Tuning a minibinder against a cupin domain protein

The target is a cupin type-2 domain-containing protein from Novosphingobium endophyticum.

Target sequence: MPRSDALDFPRGGIQARYIELPKDELLAVYLQQGIPGHDAQGFHRTGTLDLVLLLEGRLRLLLDEGEVVLEPGDVVVQRDTNHAWRAGDDPARCFVVVSRPEDLP

Starting binder: MRVTEDVEVFRAREQGPHVSAREAAKILAEFLVENRVGPDEDPDEVAEELEEALEEVGGAEEIAEALERFLEKYGVDFKVH

Co-folded model of the target and the binder:
Amino acid sequence: MPRSDALDFPRGGIQARYIELPKDELLAVYLQQGIPGHDAQGFHRTGTLDLVLLLEGRLRLLLDEGEVVLEPGDVVVQRDTNHAWRAGDDPARCFVVVSRPEDLP
Amino acid sequence: MRVTEDVEVFRAREQGPHVSAREAAKILAEFLVENRVGPDEDPDEVAEELEEALEEVGGAEEIAEALERFLEKYGVDFKVH
């Protein structure tokens, strides 16, 4: 998976994306190759306020302490967390809105 | 449901492939207004417009296309993968 955390919009701005997150087997291949900004387990921190709407599949959001399982129709809003995603056996499809608030790094 | 100080999850009332249009619309509308998309917009009005845009759409791709068209009206950049 090519990098997914590039911030190519201005601070104070907002961007939306429709993305497909790879199933765990494929993610493992990408992580072995290295994903910029991510550690070996796929954790990254982007300095963004994120809204993630799960449209298809099942998705685990891994946090420094704990995790959340999302089902289609669930929304998570998160602010500048160190986090990783796991789609499990099938790809997940999400609509994502990310912003760069002035008060985050 | 607040998971941590920095993470909040909103569960769909309906299970399955369909998205709860009203719940998603409210959350997205508040997110847009907080980020000053469409200044002077009332979040309830934005949510109503979004809910109408999502009415009768079915799968993930149709929902994503509806959201894209809606957000373009408000000047949100959309990045194609």

All structures and binding effects described here come from computation, not measurement.

Round 1 changes the binder from A to N at position 60, A to F at 64 and K to G at 79, and predicted affinity falls. In helix 3, N60 loses target L55 and F64 loses target F95. In strand 3, G79 keeps its backbone hydrogen bond but gives up a salt bridge to target D8. Any of these losses could contribute.

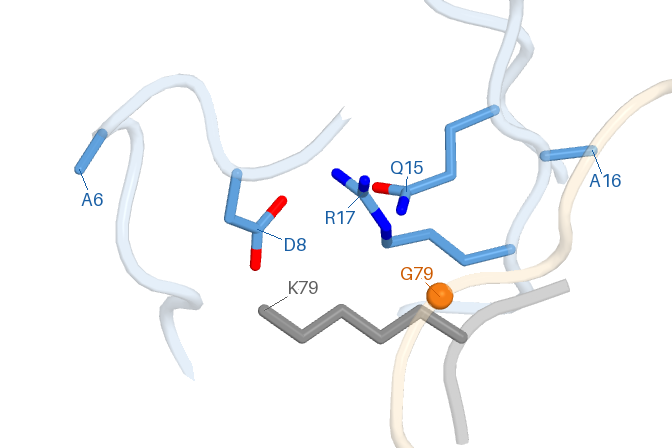
K to G at 79 near target D8, Q15 and A16, with the old side chain gray, the new orange and target residues blue. The close-ups each come from a single predicted structure, whose polar contacts are dashed; only those that persist from model to model count as bonds in the text.

Round 2 tries A to D at position 60, V to L at 76 and K to S at 79. Computed binding goes down. D60 and S79 add hydrogen bonds to the target backbone, but contacts with target L55, Q15 and D8 disappear, perhaps outweighing them. The starting binder remains the working design.

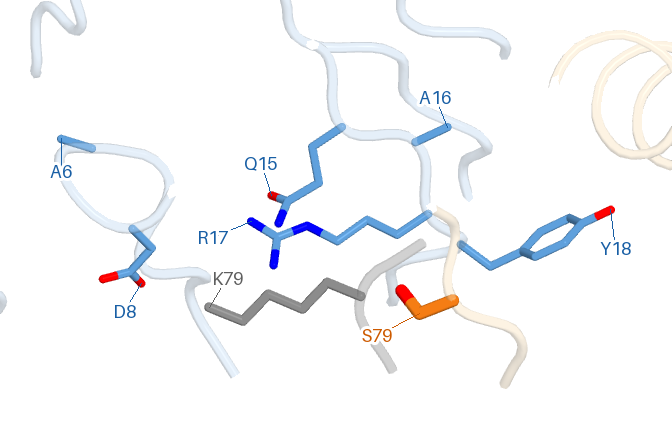
K to S at 79 near target D8, A16, R17 and Y18.

In round 3, V to T at position 7, V to Y at 9 and A to V at 64 are predicted to be strongly deleterious. The variant cannot be placed reliably, so explanations are tentative. Binder V9, in strand 2, normally nestles against target V68, L70 and V76, where tyrosine may be too bulky.

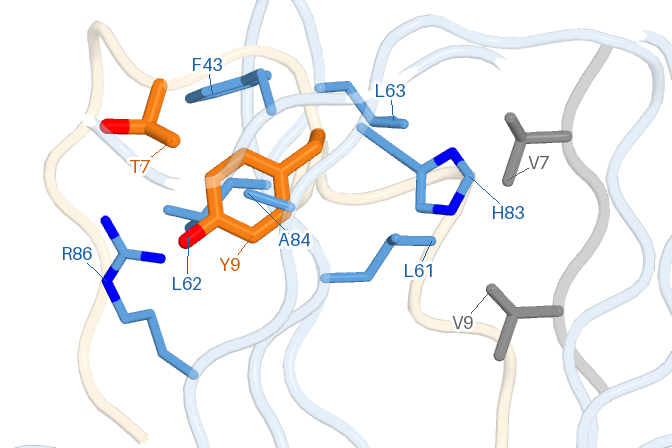
V to Y at 9 and V to T at 7, overlaid on the earlier pose near target F43, L61 and L63.

Round 4 makes E to L at position 8, L to F at 67 and V to L at 76, and predicted affinity falls sharply. The original residues meet target V77, F95 and the I14/Q15 pair, respectively. With no trustworthy model of the new complex, contacts cannot identify the cause.

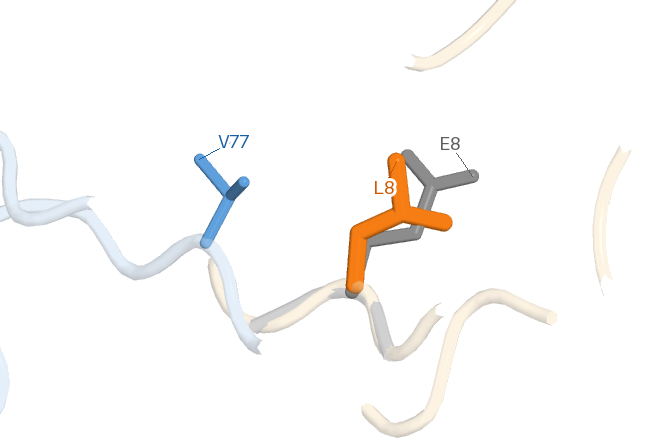
E to L at 8 beside target V77.

Round 5, L to I at position 32 and N to H at 35, is predicted to be neutral. Both sit in helix 1. I32 loses a faint contact with target I14, and H35 drops the hydrogen bond to target S99 and only grazes G12, suggesting that bond is dispensable here.

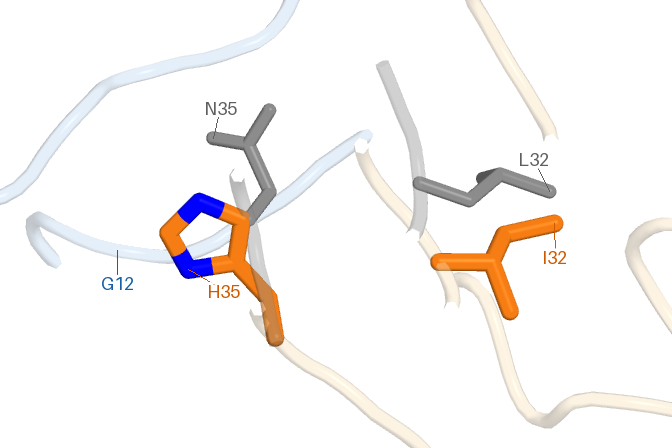
N to H at 35 and L to I at 32 near target G12, with the old binder overlaid on the new pose.

Round 6 brings S to V at position 20 and A to P at 60. Computed binding goes up substantially, making this the working design. In helix 1, V20 reaches target V75, where serine had no stable contact. P60 keeps target L55 and adds G73. Elsewhere, binder L28 meets target L51 and binder E30 forms a salt bridge with target R79. Better coverage of nonpolar surface is a plausible reason, though neither substitution is tested alone.

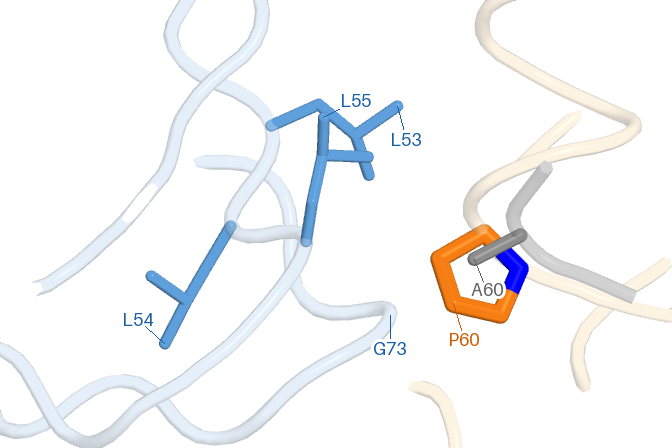
A to P at 60 near target L55 and G73, with the old binder overlaid on the new pose.

Round 7 tests D to N at position 6, Q to G at 15 and F to L at 78, and predicted affinity holds steady. Loop residue N6 retains the backbone bond to target R79, while binder position 15 stays off the interface. L78 trades target F95 for R17 and Y18, possibly an even exchange.

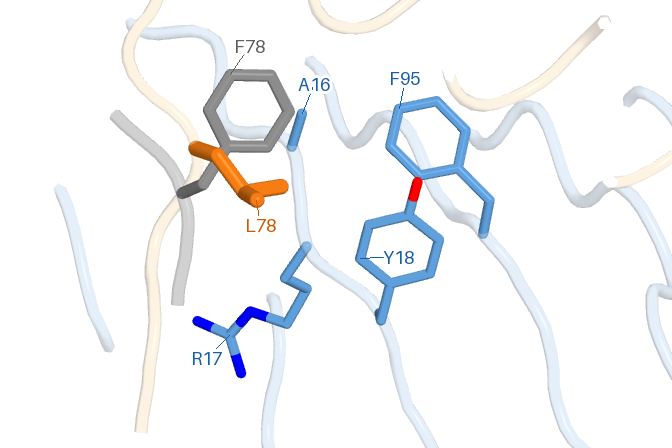
F to L at 78 among target A16, R17, Y18 and F95.

In round 8, D to R at position 6, F to Y at 31 and E to D at 65 leave computed binding about level. R6 keeps the backbone bond to target R79 despite approaching the target's like-charged R45. In helix 1, Y31 still covers target I14, L49 and S99, and binder position 65 remains peripheral.

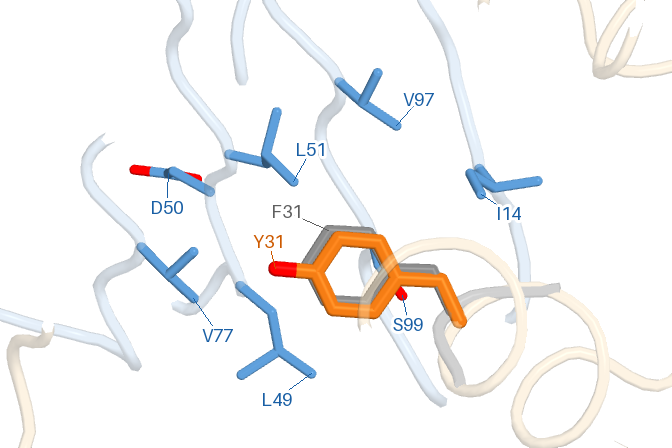
F to Y at 31 against target I14, L49, V97 and S99.

Round 9 combines V to Y at position 37, L to I at 67 and H to N at 81. Predicted affinity rises, and all three join the working design. Where loop residue V37 only brushed target I14, the longer tyrosine lies against G13 and I14 and hydrogen-bonds to the I14 backbone. I67 keeps target F95, and terminal N81 adds a hydrogen bond to target R3. Either new bond may help.

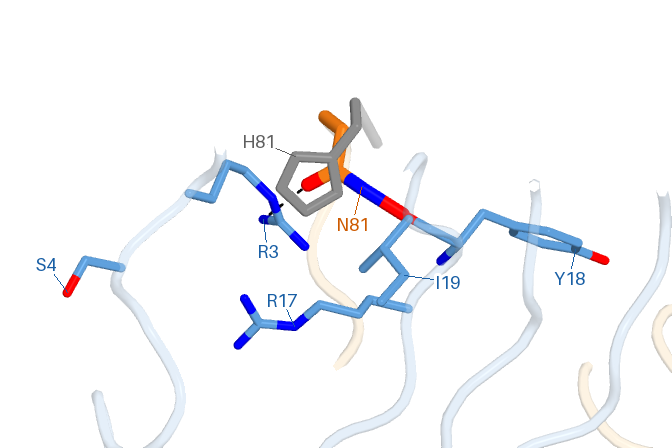
H to N at 81 near target R3 and I19.

Round 10, R to M at position 11, L to F at 71 and D to H at 77, is predicted to be neutral. Loop residue M11 loses the salt bridge to target D74 and the hydrogen bond to V69, while F71 in helix 3 adds target I14, so the effects may cancel. H77 preserves the backbone bond to target A16.

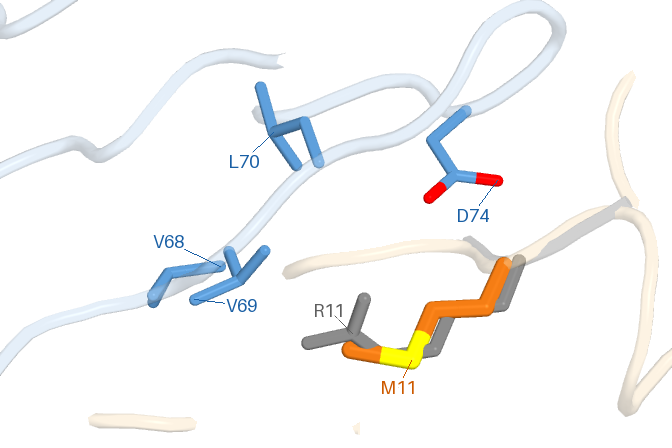
R to M at 11 near target V69 and D74.

With E to Y at position 30 and V to T at 76 in round 11, computed binding goes down. Y30 replaces the salt bridge to target R79 with a hydrogen bond. In its loop, the more polar T76 leaves target I14 and Q15, and binder Y37 and D77 lose their bonds to the target backbone.

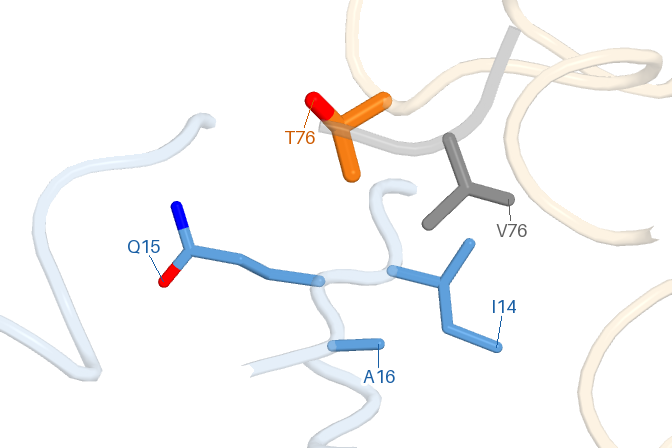
V to T at 76 near target I14, Q15 and A16.

Round 12 pairs L to F at position 32 with V to T at 76, and predicted affinity falls. F32 still contacts target I14, but T76 only skims it and binder F31 loses it. Threonine appears in both of these setbacks, which suggests that this site prefers valine without isolating the effect.

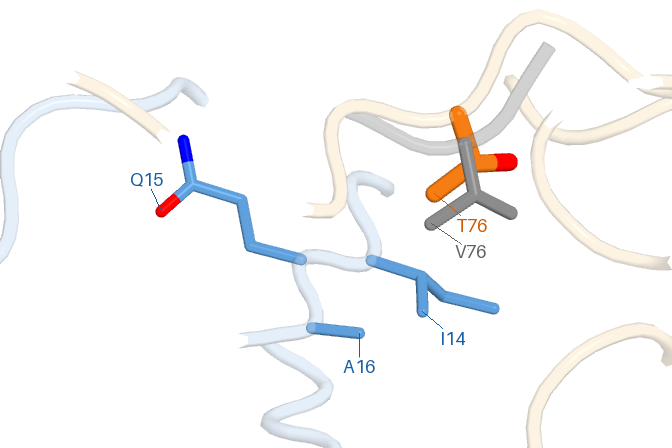
V to T at 76 beside target I14 and Q15.

Round 13 introduces E to G at position 8, I to A at 27 and F to I at 31, a set predicted to be deleterious. G8 keeps its backbone bond, but A27 loses target L51 and I31 loses target L51, V97 and S99. The smaller helix 1 side chains probably underfill this largely hydrophobic patch.

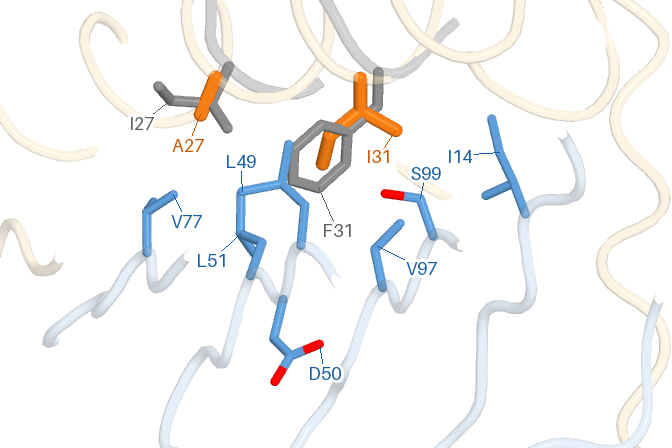
F to I at 31 and I to A at 27 facing target L49, L51, V77 and V97.

Round 14 makes L to Q at position 32, E to Y at 61 and V to S at 76. Computed binding goes down steeply. Q32 still touches target I14, while Y61 in helix 3 swaps a salt bridge with target R93 for hydrogen bonds to E56 and R93. S76 detaches, and binder F31 loses target L51 and V97. Polar groups may be poorly suited to the area around target I14.

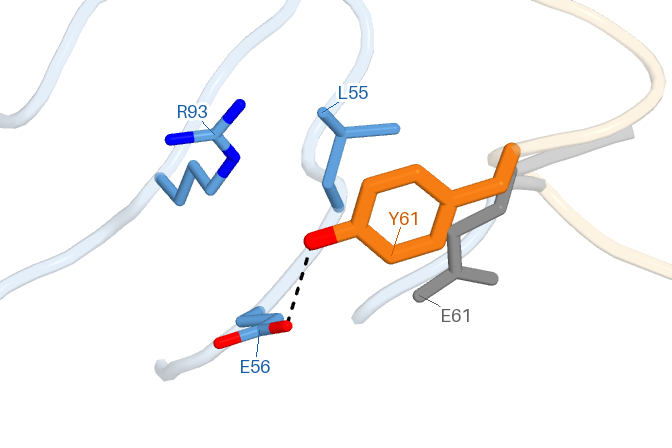
E to Y at 61 near target L55, E56 and R93.

In round 15, V to T at position 7, F to V at 78 and K to F at 79 are predicted to be beneficial and enter the working design. T7 keeps target L63, and V78 keeps A16 but loses F95. F79 gives up the salt bridge to target D8, still lies along Q15 and R17, and adds a backbone bond to Y18. Extended strand pairing may help, although S79 made that bond in round 2 without an overall gain. Threonine at 7 now looks an unlikely sole cause of the round 3 result.

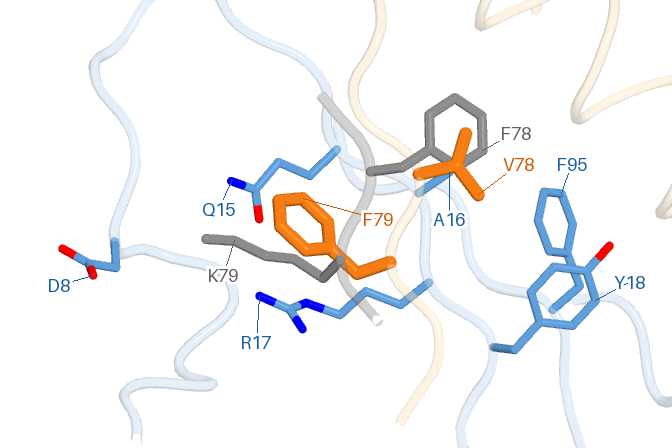
K to F at 79 and F to V at 78 along target Q15 to Y18.

Round 16 tries R to E at position 11, L to N at 32 and N to Q at 81, and predicted affinity falls markedly. E11 puts a negative charge beside target D74 in place of a salt bridge. N32 leaves target I14, and binder Y37 loses its hydrogen bond there. A new backbone bond from Q81 to target Y18 apparently cannot compensate.

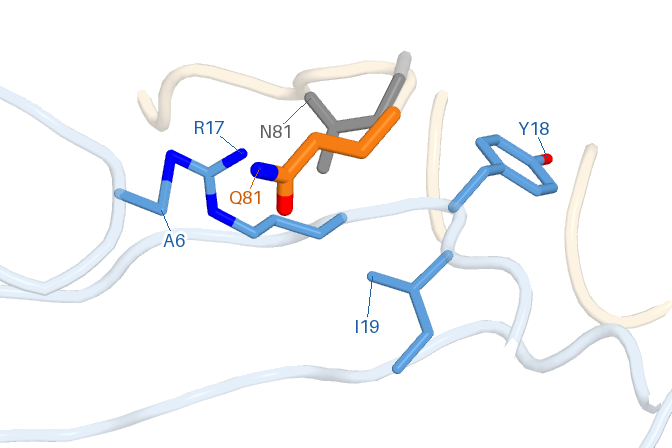
N to Q at 81 near target R17 and Y18.

The best design comes from round 15 and is predicted to bind far better than the start. It carries T7, V20, Y37, P60, I67, V78, F79 and N81.

Final binder: MRVTEDTEVFRAREQGPHVVAREAAKILAEFLVENRYGPDEDPDEVAEELEEALEEVGGPEEIAEAIERFLEKYGVDVFVN

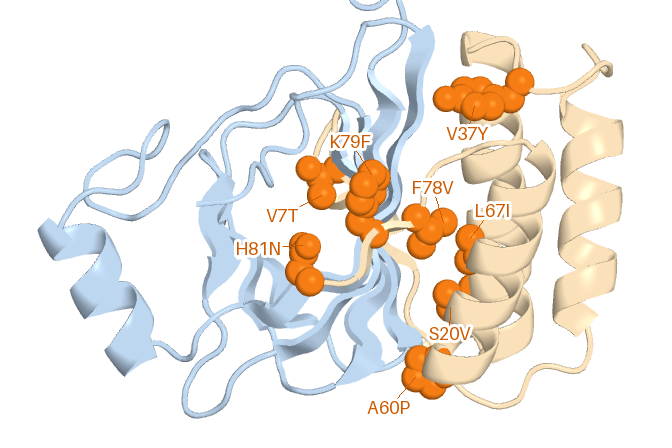
The final complex, with the target pale blue, the binder pale orange and side chains that differ from the start as orange spheres.

The predictions favor a binder that pairs backbones at two sites: binder positions 6, 8 and 10 with target R79, V77 and V75, and binder 77 and 79 with target A16 and Y18. These bonds often survive side-chain changes. They also favor broad hydrophobic coverage, with valine at binder positions 9, 20 and 76, sizable aliphatic residues at 27, 28, 32 and 67, aromatics at 31, 37 and 79, proline at 60 and alanine at 64. Binder R11 and E61 supply charges complementary to target D74 and R93.

They disfavor polar residues at binder positions 32, 60 and 76, smaller ones at 27 and 31, added bulk at 9 and 64, and an acid at 11. Because every round changes several positions, each single-site preference is an inference.